The starting design was a 94-residue minibinder that laid a face of β-strands against large ribosomal subunit protein uL23 from Candidatus Gottesmanbacteria.

Target sequence: MIQQSLVLKKPVITEKSINDAARGVYTFEVDVKADKNIIRKTINEMFNVHVTKITTVRIKGKKRSAGKKRIAVFQPDRKKARVRLKSGEKISLFEVGQTK

Starting design: DLSDNYLLTKGVFFSEEEDRFVPALVLIDKKKNTADIYVYDFDKNKYVFLKGADVELLSVDSNGRRAFRITHDGKTAYGQAYPIKESLEDALNQ

Modelled complex:
């Protein structure tokens, strides 16, 4: 479970991802070093589901001035995973106050 | 193997305050319809019993997955867990 939480960081909740969830497609932020096979296994095990399709995209980090002390901060690269589940399966976390 | 009166479940909840998934173990007492929750503490690198938490089972789906709500210190979080066959001791030490 701990290694799974290092791979699968948080759900991505946007207008697009909420609409996708109604169609059985879920979006997560994942460890940038995780490949599709590890991500699929992690989601299957964490939520007890069967991922049938997965795509990933790496989002380049950028430099920002952050905080009130004007310190330059490099934001690291991020990775998103978009997964489709077996028909009839769903992830309940996306359903609480967010279905349809 | 746990007794027939208890069901150990393993899952996660999303913590808005920490902006991340947090691993959890939810031990359900089927006779009393109550549950204890252990949450992973990333600073201590171990599961800790969440004292004073109110754990409510919201639903059980056709695959046996449980949706639950945790209220603790006036804050509410939602999670999902599924049954496992490990003992509580083994699960806490992972």
């Amino acid at each position: 479970m701990i290694q799974q939480s290092l791979v699968l960081k948080k759900p991505v909740i946007t207008e697009k991802s909420i609409n996708d969830a109604a169609r059985g497609v879920y979006t997560f932020e994942v460890d940038v070093k995780a490949d599709k096979n590890i991500i699929r296994k992690t989601i299957n095990e964490m939520f007890n589901v069967h991922v049938t399709k997965i795509t990933t995209v790496r989002i380049k980090g950028k430099k920002r001035s952050a905080g009130k002390k004007r310190i330059a901060v490099f934001q690291p690269d991020r990775k998103k995973a978009r997964v489709r589940l077996k028909s009839g399966e769903k992830i309940s976390l996306f359903e609480v106050g967010q279905t349809k | 193997d746990l007794s027939d009166n208890y069901l150990l479940t393993k899952g996660v909840f999303f913590s808005e305050e920490e902006d991340r998934f947090v691993p959890a173990l939810v031990l359900i007492d089927k006779k009393k319809n109550t549950a204890d929750i252990y949450v992973y503490d990333f600073d201590k690198n171990k599961y800790v019993f969440l004292k004073g938490a109110d754990v409510e089972l919201l639903s059980v789906d056709s695959n046996g997955r449980r949706a639950f709500r945790i209220t603790h210190d006036g804050k509410t979080a939602y999670g999902q867990a599924y049954p496992i066959k490990e003992s509580l001791e083994d699960a806490l030490n992972q």

Binder Phe21 sat among target Leu8, Lys9, Lys10, Pro11, Phe28, Phe47 and Leu93, and binder Asp19 formed a salt bridge with target Lys10. Binder Arg65, Tyr78 and Gln80 met the target around Phe47 and its C-terminal stretch. All structures were predicted, and each outcome reflects a computed score for the interface rather than a measurement.

Leucine in place of binder Tyr82 left predicted binding about level with the starting design, the initial baseline. The tyrosine had only grazed target Glu45. Leucine rested against target Asn48 while binder Arg65 lost that contact, so the two changes may have cancelled.

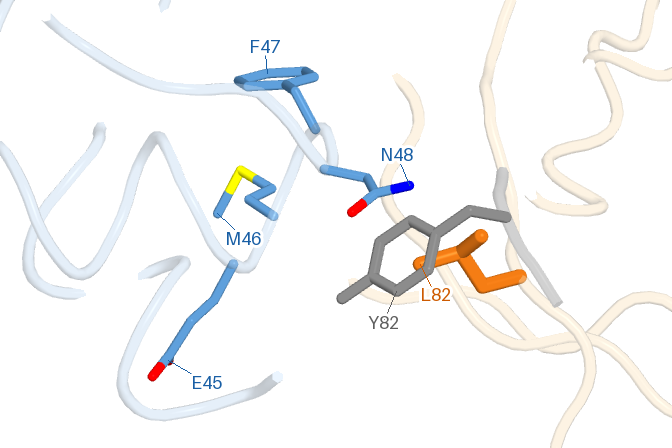
Leucine (orange) in place of Tyr82 (gray), with target Glu45, Met46, Phe47 and Asn48 in blue. Each close-up shows one of several predicted models, with close polar atoms joined by dashes; the discussion ignores those that don't recur across predictions.

With valine in place of Phe14, predicted binding was weaker. The phenyl ring had lain against target Pro11, which a short, branched side chain may not reach, although the variant could not be placed reliably.

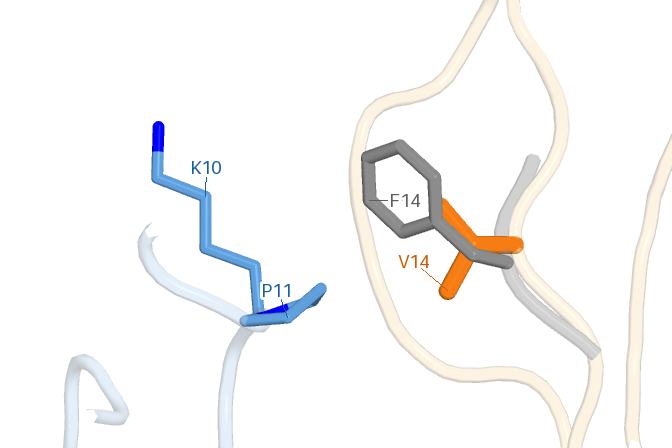
Valine in place of Phe14, with target Lys10 and Pro11.

Arginine in place of binder Lys10 was comparable by the score. It kept the positive charge but gave up lysine's contact with target Met1. Losses elsewhere were perhaps offset by gains, including binder Phe42 meeting target Leu6. Lysine was retained.

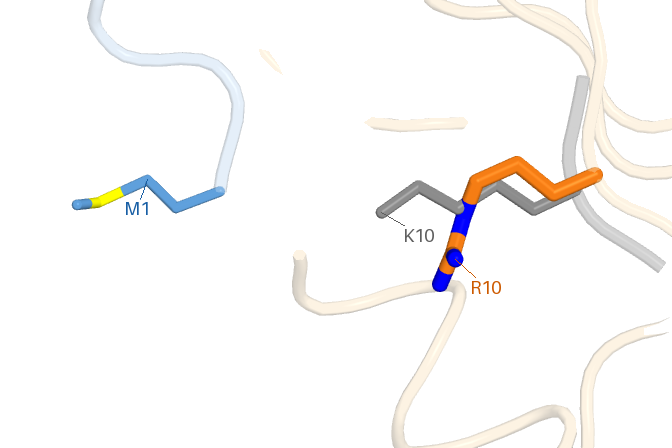
Arginine in place of binder Lys10, with target Met1.

The variant with arginine in place of Phe21 was expected to be a far weaker binder. Phenylalanine had occupied a largely hydrophobic pocket while its backbone hydrogen-bonded to that of target Lys9. No dependable arrangement emerged for the variant, but burying a charge there would probably be costly.

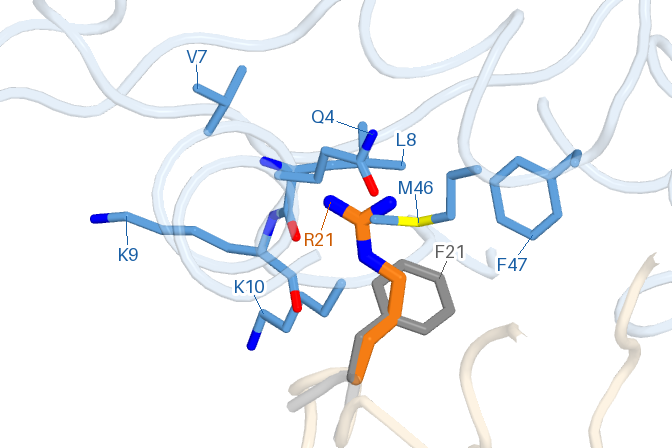
Arginine in place of Phe21, overlaid on the baseline pose, with target residues including Leu8, Lys9, Lys10 and Phe47.

Histidine in place of Phe42 made little difference to predicted binding and was not kept. A glancing contact from this loop to target Ser5 became a hydrogen bond, while binder Arg65 left target Asn48. Such a bond may gain little over bonding to water.

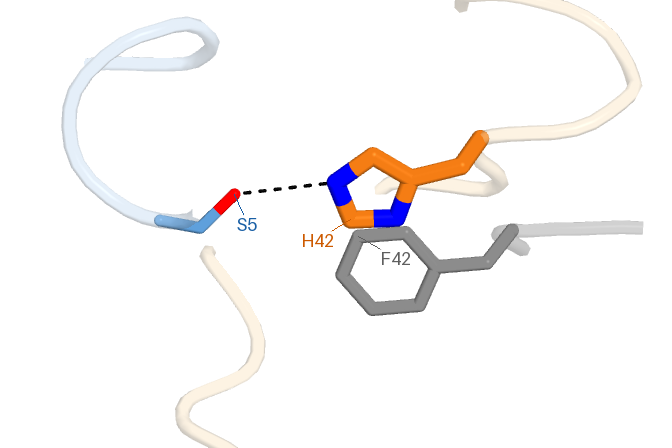
Histidine in place of Phe42, with target Ser5.

Glutamate in place of Arg20 was far inferior by the score. Arginine had only brushed target Ser5, Lys9 and Lys10, and the variant's placement was uncertain, so the contacts did not explain the loss.

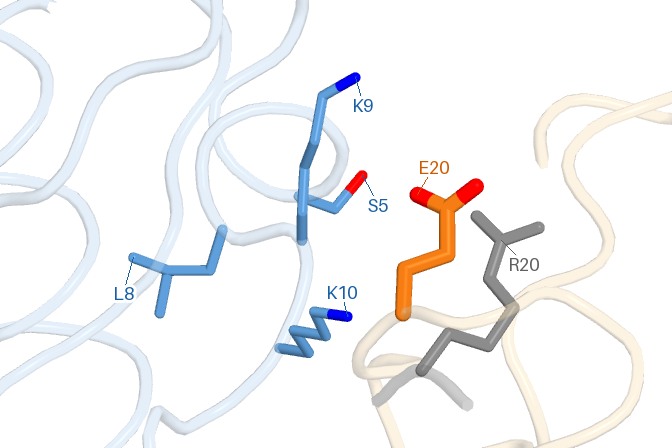
Glutamate in place of Arg20, with target Ser5, Leu8, Lys9 and Lys10.

Glutamate in place of binder Lys10 weakened predicted binding. Lysine had touched target Met1, and the new complex could not be modelled with confidence. Because arginine had lost that contact harmlessly, charge reversal seemed the likelier cause.

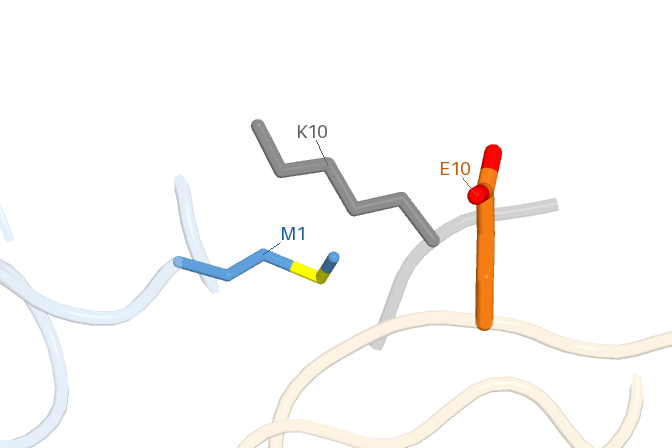
Glutamate in place of binder Lys10, with target Met1.

With leucine in place of Ala67, predicted binding was stronger, and this variant became the baseline. Alanine had scarcely reached target Ser92, whereas leucine extended from its strand to both Ser92 and Leu93. Binder Gln80 also settled against target Leu93. The larger nonpolar side chain probably filled a gap.

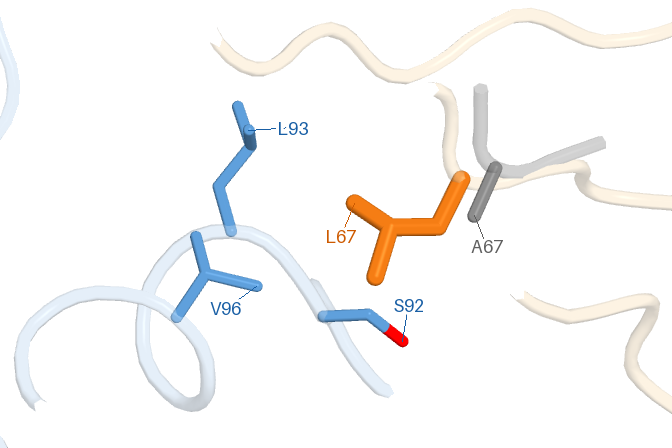
Leucine in place of Ala67, with target Ser92, Leu93 and Val96.

Threonine in place of Arg20 was inferior by the score. In the new baseline, arginine hydrogen-bonded to the backbone of target Ser5, whereas threonine only skimmed target Lys9. Together with the glutamate result, this suggested a preference for a long, positively charged hydrogen-bond donor.

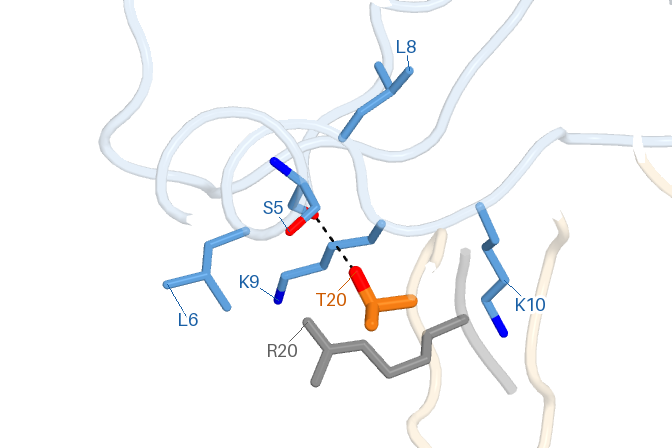
Threonine in place of Arg20, with target Ser5, Leu6, Leu8, Lys9 and Lys10.

Glutamate in place of Pro23 made predicted binding much weaker. Proline had nestled against target Met1 and Ser5, but glutamate made only marginal contact with target Gln4, Ser5 and Met46. Binder Lys10, Tyr40 and Leu67 also lost contacts, suggesting that a flexible, charged residue here loosened the wider fit.

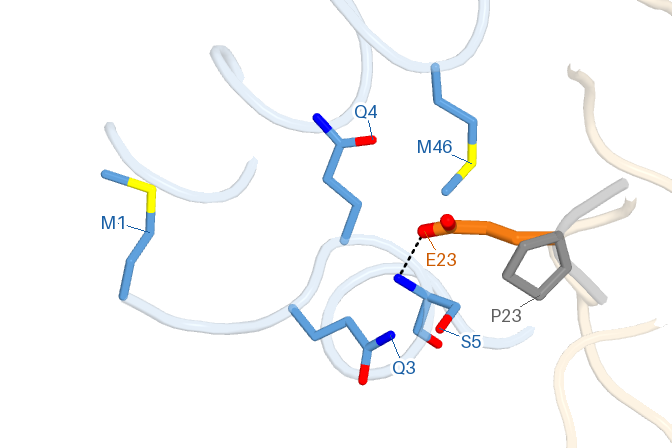
Glutamate in place of Pro23, with target Met1, Gln3, Gln4, Ser5 and Met46.

Histidine in place of Arg65 was superior by the score and was carried forward with Leu67. Arginine had contacted target Asn48 and Val49 and hydrogen-bonded to the Asn48 backbone. Histidine gave up Val49 but bonded to the backbone of both target Phe47 and Asn48. Its compact polar ring plausibly suited this stretch of main chain better.

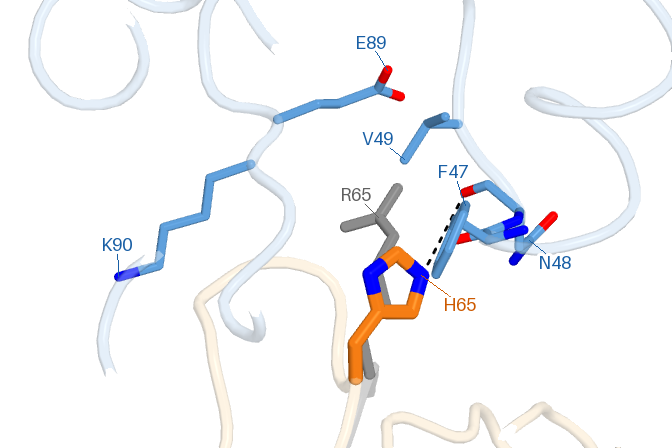
Histidine in place of Arg65, with target residues including Phe47, Asn48 and Val49.

Arginine in place of Tyr82 was expected to give a much weaker binder. By now the tyrosine lay against target Phe47 and Asn48 and hydrogen-bonded to the backbone of target Glu45. Arginine formed a salt bridge with Glu45, but the binder shifted, and its Lys10, Val12 and Phe14 lost contacts. The charge pair apparently could not compensate for the disturbed packing.

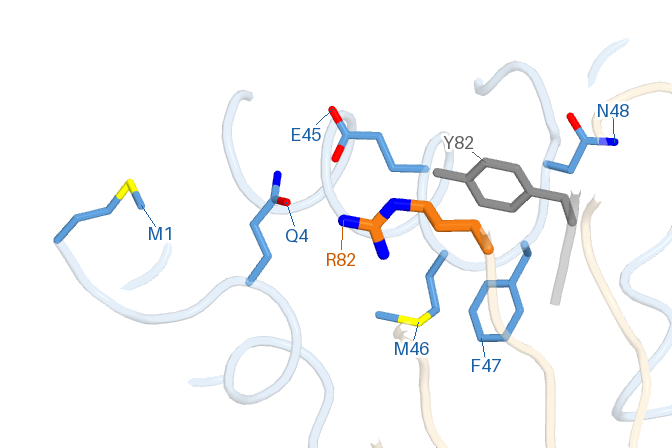
Arginine in place of Tyr82, with target residues including Glu45, Phe47 and Asn48.

Tyrosine in place of Phe21 strengthened predicted binding and joined the baseline. The ring stayed in the same pocket and the backbone bond to target Lys9 persisted, although packing against that residue lapsed. Elsewhere the binder released target Met1, its Lys10 formed a salt bridge with target Glu45, and its Phe42 met target Ser5 and Leu6. The added hydroxyl had no evident partner, so the gain may have come from these adjustments.

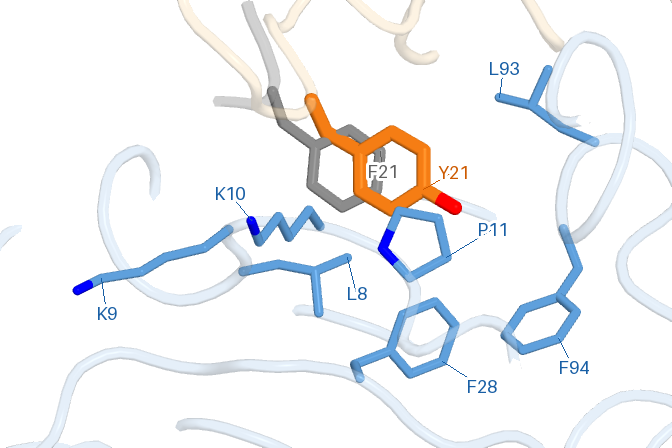
Tyrosine in place of Phe21, with target residues including Leu8, Pro11, Phe28 and Leu93.

Arginine in place of His65, a return to the original residue, was far inferior by the score. It bonded to target Ser92 instead of the backbone of target Phe47 and Asn48. The salt bridge to target Glu45 and the contact between binder Leu67 and target Leu93 also disappeared, suggesting that histidine helped hold the interface in register.

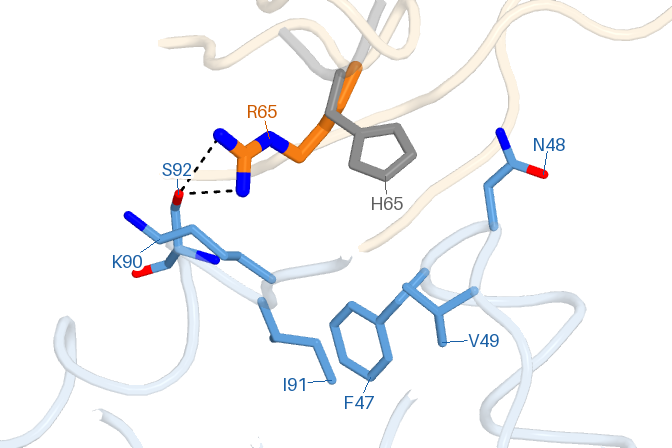
Arginine in place of His65, with target residues including Phe47, Asn48 and Ser92.

With methionine in place of His65, predicted binding was much weaker. Methionine leaned on target Phe47 but made neither of histidine's hydrogen bonds, and binder Lys10, Leu67 and Tyr82 lost interactions. Nonpolar contact seemed a poor substitute for well-placed polar bonds.

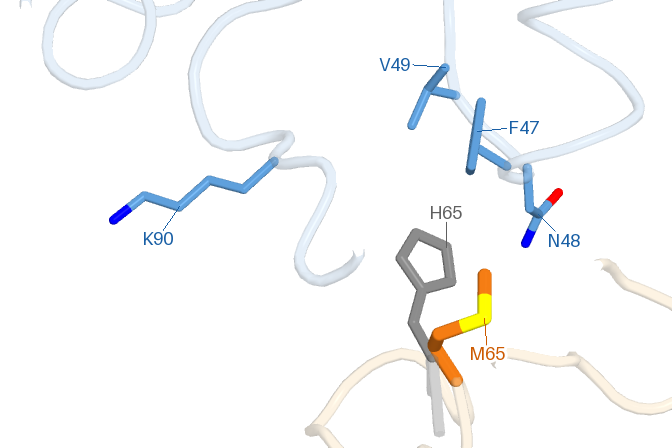
Methionine in place of His65, with target Phe47, Asn48, Val49 and Lys90.

The variant with tryptophan in place of Asp19 was expected to be a far weaker binder. The indole lay against target Lys10 but could not reproduce aspartate's salt bridge to it. The bridge to target Glu45 and the bond from binder His65 to target Phe47 were lost too. Both the missing charge and the added bulk may have contributed.

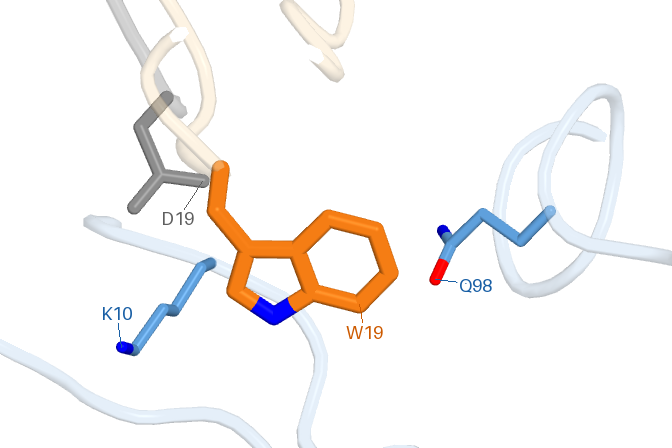
Tryptophan in place of Asp19, with target Lys10 and Gln98.

Tyrosine in place of binder Lys10 was greatly inferior by the score. Lysine had paired with target Glu45, which a neutral ring cannot do through charge. The variant's position was unresolved, but a preference for positive charge would also fit the tolerated arginine and the unfavorable glutamate.

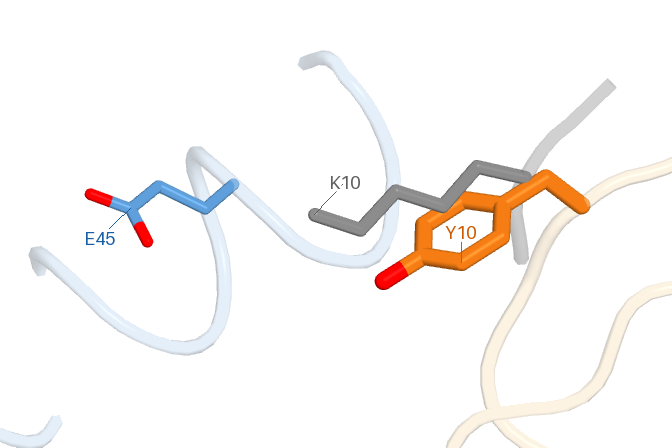
Tyrosine in place of binder Lys10, with target Glu45.

The best design combined tyrosine in place of Phe21, histidine in place of Arg65 and leucine in place of Ala67. Its predicted binding was far stronger than that of the starting design, and its interface was modelled with confidence.

Final design: DLSDNYLLTKGVFFSEEEDRYVPALVLIDKKKNTADIYVYDFDKNKYVFLKGADVELLSVDSNGHRLFRITHDGKTAYGQAYPIKESLEDALNQ

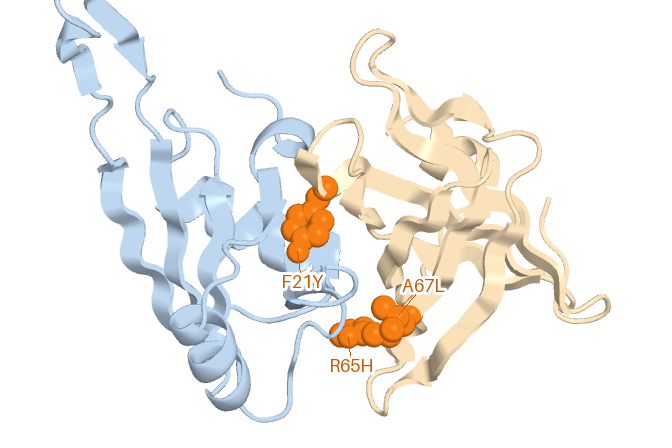
The final complex, with the target pale blue, the binder pale orange and the substituted Tyr21, His65 and Leu67 as orange spheres.

Overall, the predictions favored an aromatic residue at binder position 21, preferably tyrosine, seated among target Leu8, Pro11, Phe28, Phe47 and Leu93 with its backbone paired to target Lys9. They also favored histidine at 65 for the backbone of target Phe47 and Asn48, and a nonpolar side chain such as leucine at 67 to reach target Leu93. Around these, the preferred binder residues were an acidic Asp19 opposite target Lys10, a basic Lys10 opposite target Glu45, and a long Arg20 reaching the backbone of target Ser5 and Leu8. Binder Phe14, Pro23 and Tyr82 were worth retaining, although leucine was tolerated at 82 in the starting design.

The predictions disfavored arginine at binder positions 21, 65 or 82, glutamate at 23, valine at 14, methionine at 65, and removal or reversal of the charges at 10, 19 and 20. A new salt bridge or hydrogen bond did not by itself ensure stronger predicted binding, particularly when existing contacts were lost with it.